Scientist: The target is a PLAT domain-containing protein from Bacteroidota: MQELNDLELSLLEGLTAKYPQLQSHILFLKVSERKATGEGLDVTLEYVVFNNEFDDTNALFSNGENIEIKGLKEGLSYVIDVTMGQITSIEFSTYKEKWDGKLTDFKILKAE

The starting nanobody, numbered sequentially along its chain, is: QVQLQESGGGLVQAGGSLRLSCTTSGFDSYIYYISWFRQAPGEEREFVGAIRRRSGITDYADSVEGRFTISRDNAKNTFYLQMNSLKTEDTAVYYCARPAGPGPYPLRSAKDLVWGQGTQVTVSS

This is the structural model for those sequences.
């Protein structure tokens, strides 16, 4: 399993601003798989040695930020999945552009 | 704004099956998932199920789990609700819905969704 990268951490901080009970989870998350899908990237998350209770939260989260990536005309959107209190995935999507799934040279543009 | 159109409703005998369709008028990055709700006369809209647009992961209300299946055809911008083993209690107007914009969306919540016009399903005994 791999560590969270800076983009993933930044987006998870946005999630925990809305769901503060999840802030303690971030330290225990690892990436089990990053799977490029041609027009997106599916990041699967797993917990390592987490001893706290999970609540019943089921939600899809995005702050609506757009992510600029070199080579993409319109950048990326994202959604974070929380299922039964667990942060399970981050799904990145292009706007119908082909993309190799590499998160390099990115810039997060805040939605307002 | 991407619009939704349900179709496929009708009259069916208890124990029977029916497939509903929800067609979107296009693509929008805010359409993270499609939900199905239903509303019987005099009641509030009730969550039936949802499917995440990209992953295809589904969630179902306990009352329909095992009997209803949501699927998608992304090439046609169409989502399906397959209803099997129908009961008279399933009689309702069925709506599909999608997120209206960015923001947190608690699954099973009816809040901040864009709705189709609905399609009537009537299950006779």
């Amino acid at each position: 399993m791999q560590e969270l990268n800076d983009l993933e951490l930044s987006l998870l901080e946005g999630l925990t601003a809305k769901y503060p009970q999840l802030q303690s989870h971030i330290l225990f998350l690892k990436v089990s798989e990053r799977k490029a899908t041609g027009e997106g990237l599916d990041v699967t998350l797993e917990y390592v040695v987490f001893n706290n209770e999970f609540d019943d939260t089921n939600a899809l989260f995005s702050n609506g930020e757009n992510i600029e990536i070199k080579g993409l005309k319109e950048g990326l959107s994202y959604v974070i999945d929380v299922t039964m209190g667990q942060i399970t995935s981050i799904e990145f999507s292009t706007y119908k552009e082909k993309w190799d799934g590499k998160l390099t040279d990115f810039k997060i543009l805040k939605a307002e | 704004q991407v619009q939704l159109q349900e179709s496929g409703g009708g009259l069916v005998q208890a124990g029977g099956s029916l497939r509903l369709s929800c067609t979107t008028s296009g693509f929008d990055s805010y359409i993270y998932y499609i939900s199905w709700f239903r509303q019987a006369p005099g009641e509030e809209r009730e969550f039936v199920g949802a499917i995440r647009r990209r992953s295809g992961i589904t969630d179902y209300a306990d009352s329909v789990e095992g009997r209803f299946t949501i699927s998608r055809d992304n090439a046609k911008n169409t989502f399906y609700l397959q209803m099997n083993s129908l009961k008279t209690e399933d009689t309702a107007v069925y709506y599909c819905a999608r997120p209206a914009g960015p923001g947190p969306y608690p699954l099973r919540s009816a809040k901040d969704l864009v709705w189709g016009q609905g399609t009537q399903v009537t299950v006779s005994s």

All structures and effects on binding here are computed, not measured. What does R54→H + G103→Y do?

Colleague: The calculation disfavors it. In CDR2, R54 forms a salt bridge with target D42 and hydrogen bonds to S93 and the F92 backbone. In CDR3, G103 pairs its backbone with that of target S62. The variant cannot be placed reliably, and either swap could be responsible.

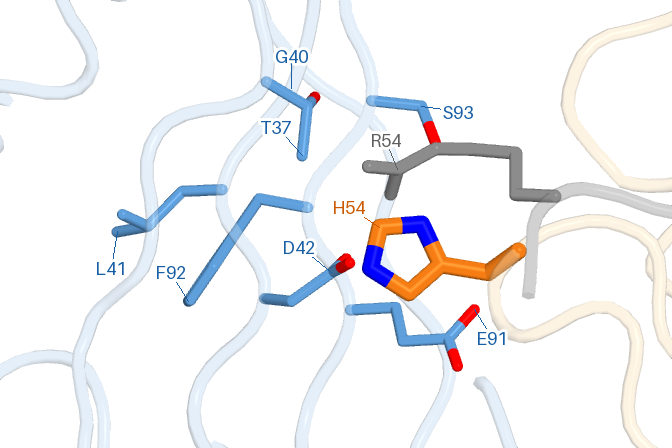
R54→H overlaid on the parent's pose, with the old side chain gray, the new one orange, and target residues including D42, F92 and S93 blue. Dashes in these pictures mark polar contacts in a single prediction; only those that persist from model to model count as bonds in the text.

Scientist: What about Y33→F + I57→R?

Colleague: This design is favored and becomes the parent sequence. CDR1 residue 33 rests against target L60 with or without its hydroxyl. In CDR2, I57 has no stable partner, whereas R57 forms a salt bridge with target D81. That charge pairing plausibly helps, though neither swap is tested alone.

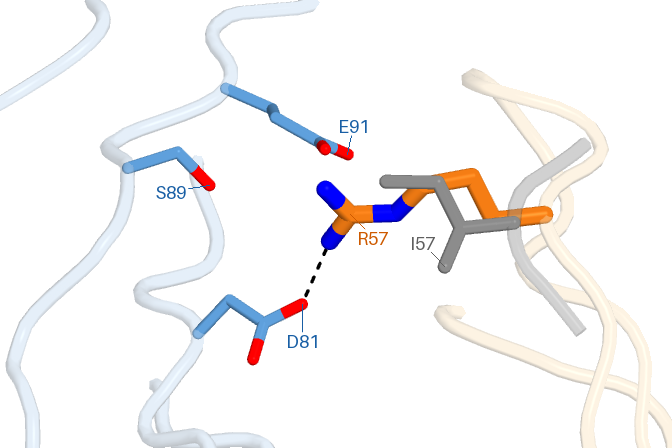
I57→R beside target D81, S89 and E91.

Scientist: And P102→R + L107→W, both in CDR3?

Colleague: Strongly disfavored. P102 lies against target N63, while L107 contacts target L60 and makes a backbone hydrogen bond with N58. Larger side chains may crowd this stretch, but there is no dependable model of the new contacts.

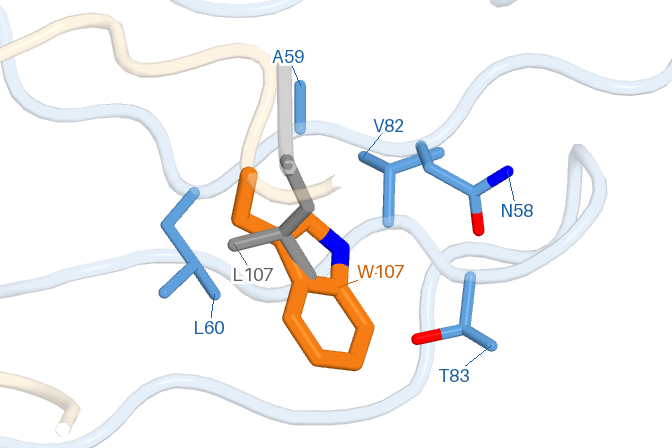
L107→W near target N58, L60 and T83.

Scientist: How does P102→V fare alone?

Colleague: It is disfavored, and the nanobody's placement becomes uncertain. Valine is similar in size but lacks the ring that restrains proline's backbone, so proline may be shaping the loop against target N63.

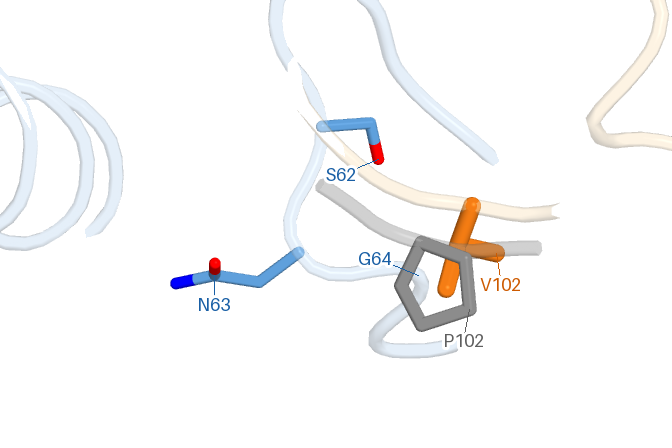
P102→V with target S62, N63 and G64.

Scientist: What happens with R53→L + Y105→M?

Colleague: The calculation heavily disfavors the pair. R53 in CDR2 only grazes target S93, and Y105 in CDR3 bonds to target L60 backbone to backbone. The design gives up a charge and an aromatic ring, but without a trustworthy structure, the contacts leave the loss unexplained.

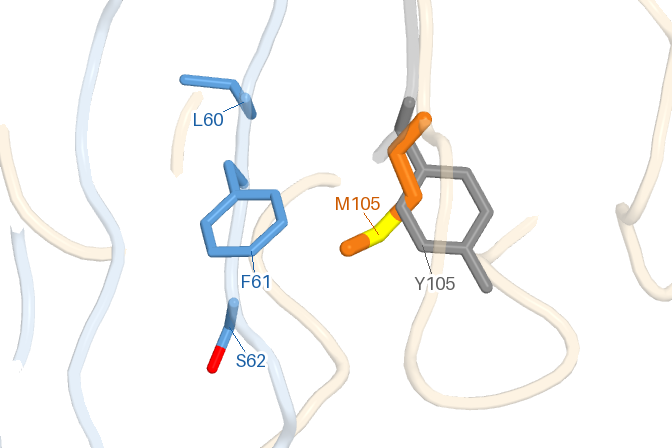
Y105→M overlaid on the parent's pose, near target L60, F61 and S62.

Scientist: And R53→G + G103→N?

Colleague: Also strongly disfavored, with no reliable placement. Glycine at 53 removes the side chain near target S93 and may loosen CDR2. Asparagine at 103 may disturb the backbone pairing with target S62. Their effects cannot be separated.

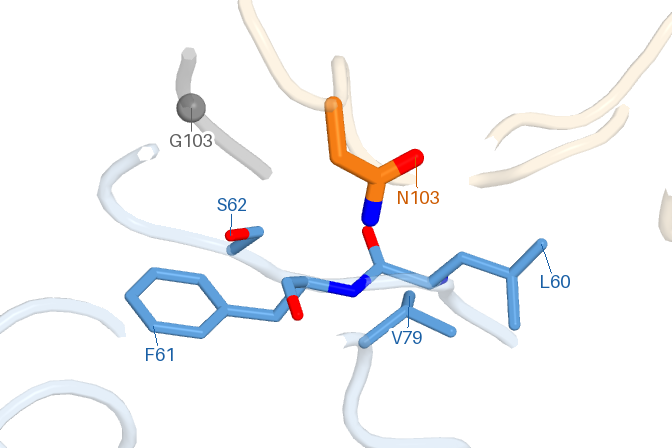
G103→N overlaid on the parent's pose, near target F61, S62 and V79.

Scientist: In CDR1, what about S29→K + Y32→T?

Colleague: That is strongly favored, and both swaps enter the parent sequence. Like serine, K29 contacts target Y95, but it also reaches G64 and hydrogen bonds to its backbone. The smaller T32 keeps tyrosine's contact with target V79 while giving up S62, and nanobody Y30 now meets target G64. The loop seems to fit better, with credit going to the pair.

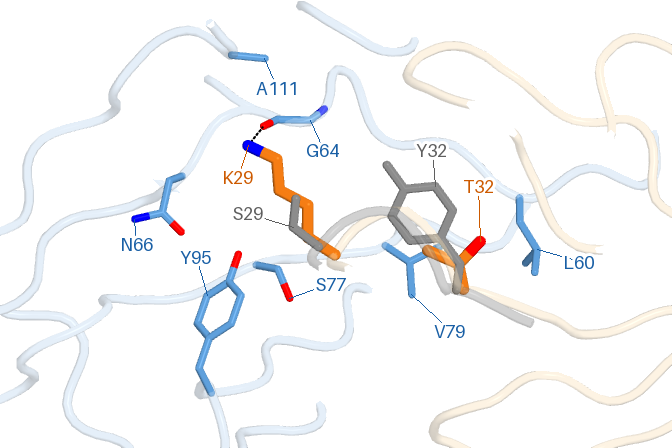
S29→K + Y32→T with target G64, V79 and Y95.

Scientist: What does F27→L + P102→A give?

Colleague: A design disfavored by a wide margin. In CDR1, F27 leans on target Y95, whereas leucine finds no lasting contact. A102 only brushes target S62, N63 and G64, where proline sits against N63. Both smaller residues lose packing, so both may contribute.

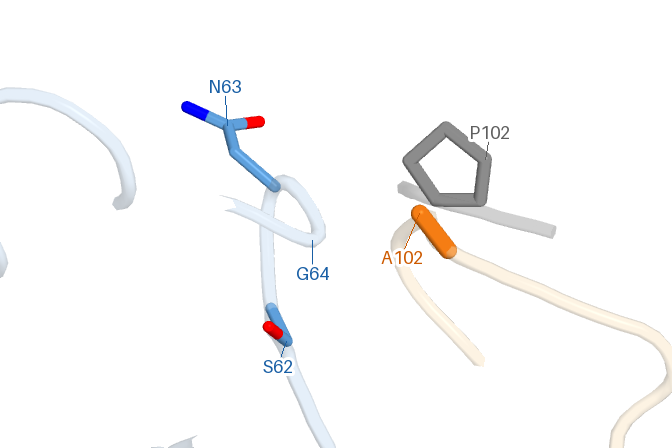
P102→A beside target S62, N63 and G64.

Scientist: And Y105→D by itself?

Colleague: The calculation strongly disfavors it and gives no clear placement. Although Y105 bonds to target L60 through its backbone, the side chain evidently matters. Aspartate may support strand pairing poorly, or bring a charge too near a nonpolar surface.

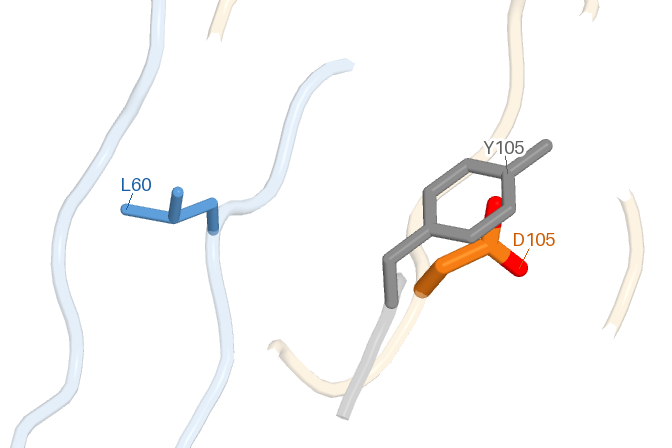
Y105→D next to target L60.

Scientist: How about G103→E?

Colleague: Heavily disfavored, with the new contacts unresolved. Every design replacing this glycine has lost ground, and here the swap stands alone. Bonding to the backbone of target S62 probably requires a close approach or a conformation that suits glycine.

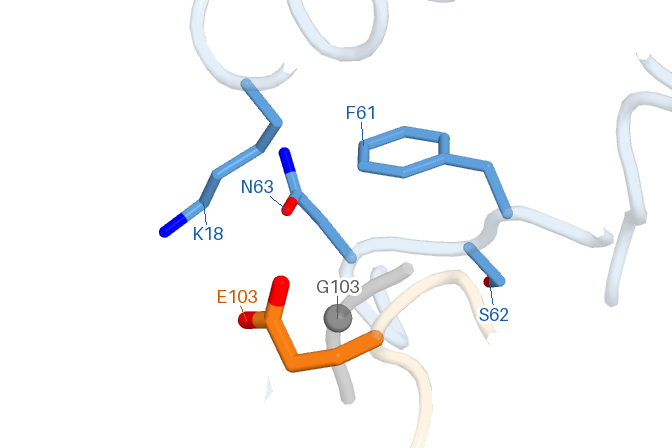
G103→E overlaid on the parent's pose, near target K18, F61 and S62.

Scientist: What does S55→N do in CDR2?

Colleague: It is strongly disfavored. Serine hardly reaches target E91, while asparagine hydrogen bonds to it. However, nanobody R54 loses its bond to the target F92 backbone, and nanobody Y30 leaves target G64. The new bond may cost more in rearrangement than it returns.

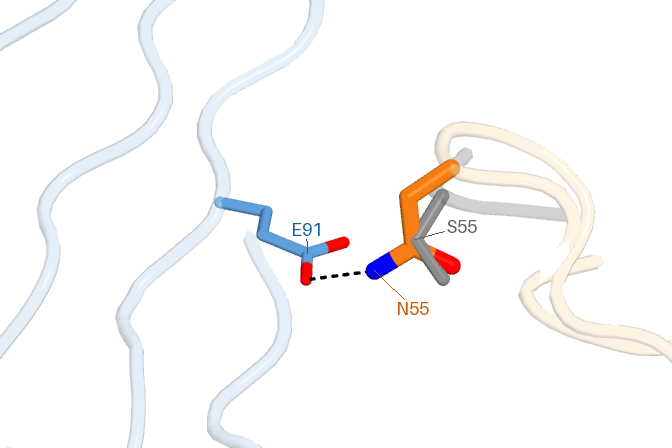
S55→N beside target E91.

Scientist: And F33→Y + R52→Y?

Colleague: The calculation sharply disfavors this design, and the nanobody sits differently. In CDR2, Y52 hydrogen bonds to target N58 and touches T83, replacing arginine's salt bridge to D81. Residue 33 loses target L60. Since Y33 makes that contact in the starting design, the missing charge is a plausible cause, but it is not isolated.

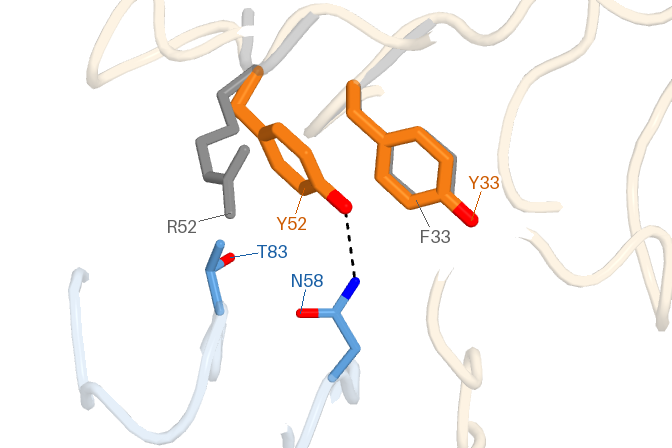
F33→Y + R52→Y near target N58 and T83, with the parent overlaid on the new pose.

Scientist: What about K29→F?

Colleague: Strongly disfavored. Phenylalanine lies against target S77 and Y95, but lysine's contact and hydrogen bond with G64 disappear, as does the contact between nanobody Y30 and target G64. Aromatic packing apparently cannot replace that polar anchor.

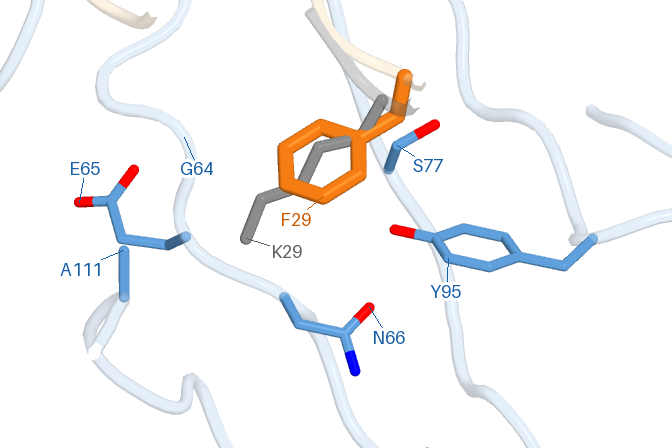
K29→F among target G64, S77 and Y95.

Scientist: How does T32→Y + P106→D come out?

Colleague: It is heavily disfavored. Residue 32 still meets target V79, and D106 in CDR3 skims target N58 and A59 as proline does, though no longer Y19. The clearer losses lie elsewhere: nanobody Y30, R57 and G103 lose their links to target G64, T83 and S62, respectively. Either swap might displace the neighboring loops.

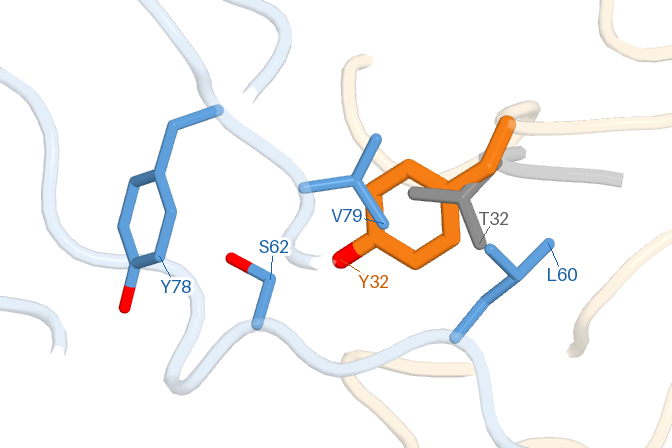
T32→Y with target L60, S62 and V79.

Scientist: And P104→F in CDR3?

Colleague: The calculation strongly favors it, so it joins the parent sequence. Proline contacts target K18, Y19 and F61. Phenylalanine gives up K18, keeps Y19 and F61, and reaches target L15 and A59. Its broad ring probably fills this largely nonpolar patch between helix and strand more completely.

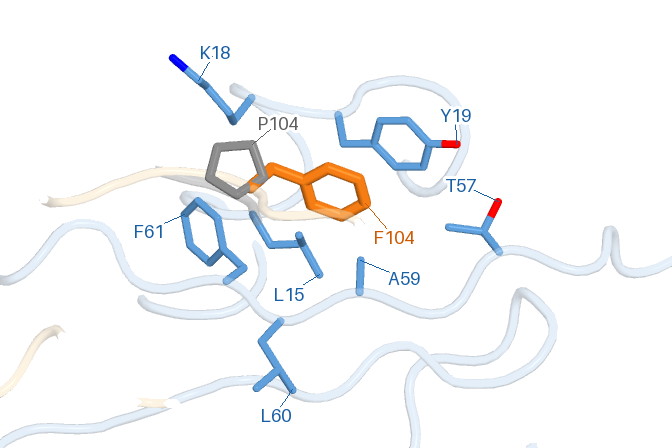
P104→F among target L15, Y19, A59 and F61.

Scientist: What about K29→T + D59→E?

Colleague: It comes out about level, so the parent sequence stays. T29 keeps the hydrogen bond to target G64 and the contact with S77, and adds Y95. In CDR2, E59 hydrogen bonds to target N58, which the shorter aspartate only grazes. Nanobody T32 and R52 gain contact with target L60, while F27 and Y30 lose target Y95 and G64. These changes may offset one another.

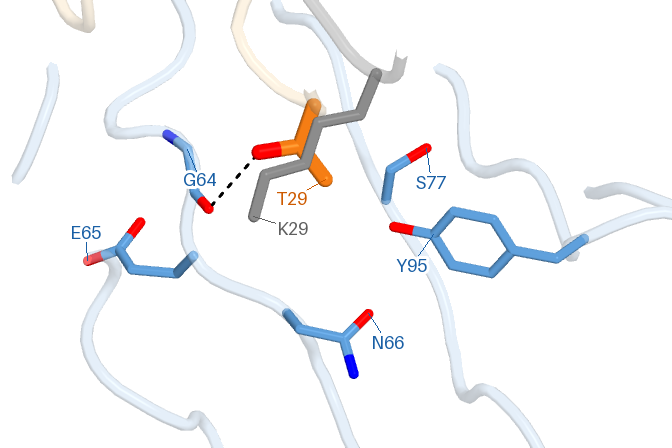
K29→T beside target G64, S77 and Y95.

Scientist: Which design ranks best overall?

Colleague: The one carrying S29→K + Y32→T + Y33→F + I57→R + P104→F. It is strongly favored over the start, and its interface is predicted with confidence: QVQLQESGGGLVQAGGSLRLSCTTSGFDKYITFISWFRQAPGEEREFVGAIRRRSGRTDYADSVEGRFTISRDNAKNTFYLQMNSLKTEDTAVYYCARPAGPGFYPLRSAKDLVWGQGTQVTVSS

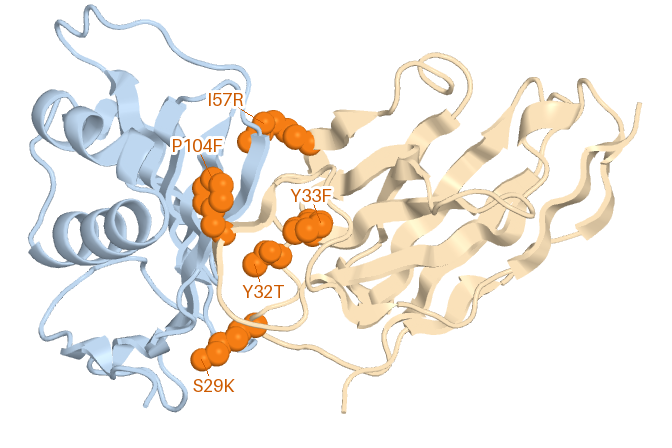
The final complex, with the target pale blue, the nanobody pale orange, and side chains that differ from the start as orange spheres.

Scientist: So what does this target want from a binder?

Colleague: The predictions favor a CDR3 whose backbone pairs with target S62, L60 and N58 through G103, Y105 and L107, with proline at 102 and a large nonpolar ring at 104. In CDR2, they favor arginines facing the target's acids: R52 and R57 at D81, and R54 at D42. In CDR1, they favor a residue at 29 that hydrogen bonds to target G64, alongside compact T32 on target V79 and aromatic F27 and F33 on target Y95 and L60.

They argue against replacing P102 or G103, putting aspartate at 105 or phenylalanine at 29, and gaining a hydrogen bond, as N55 does, at the expense of existing contacts.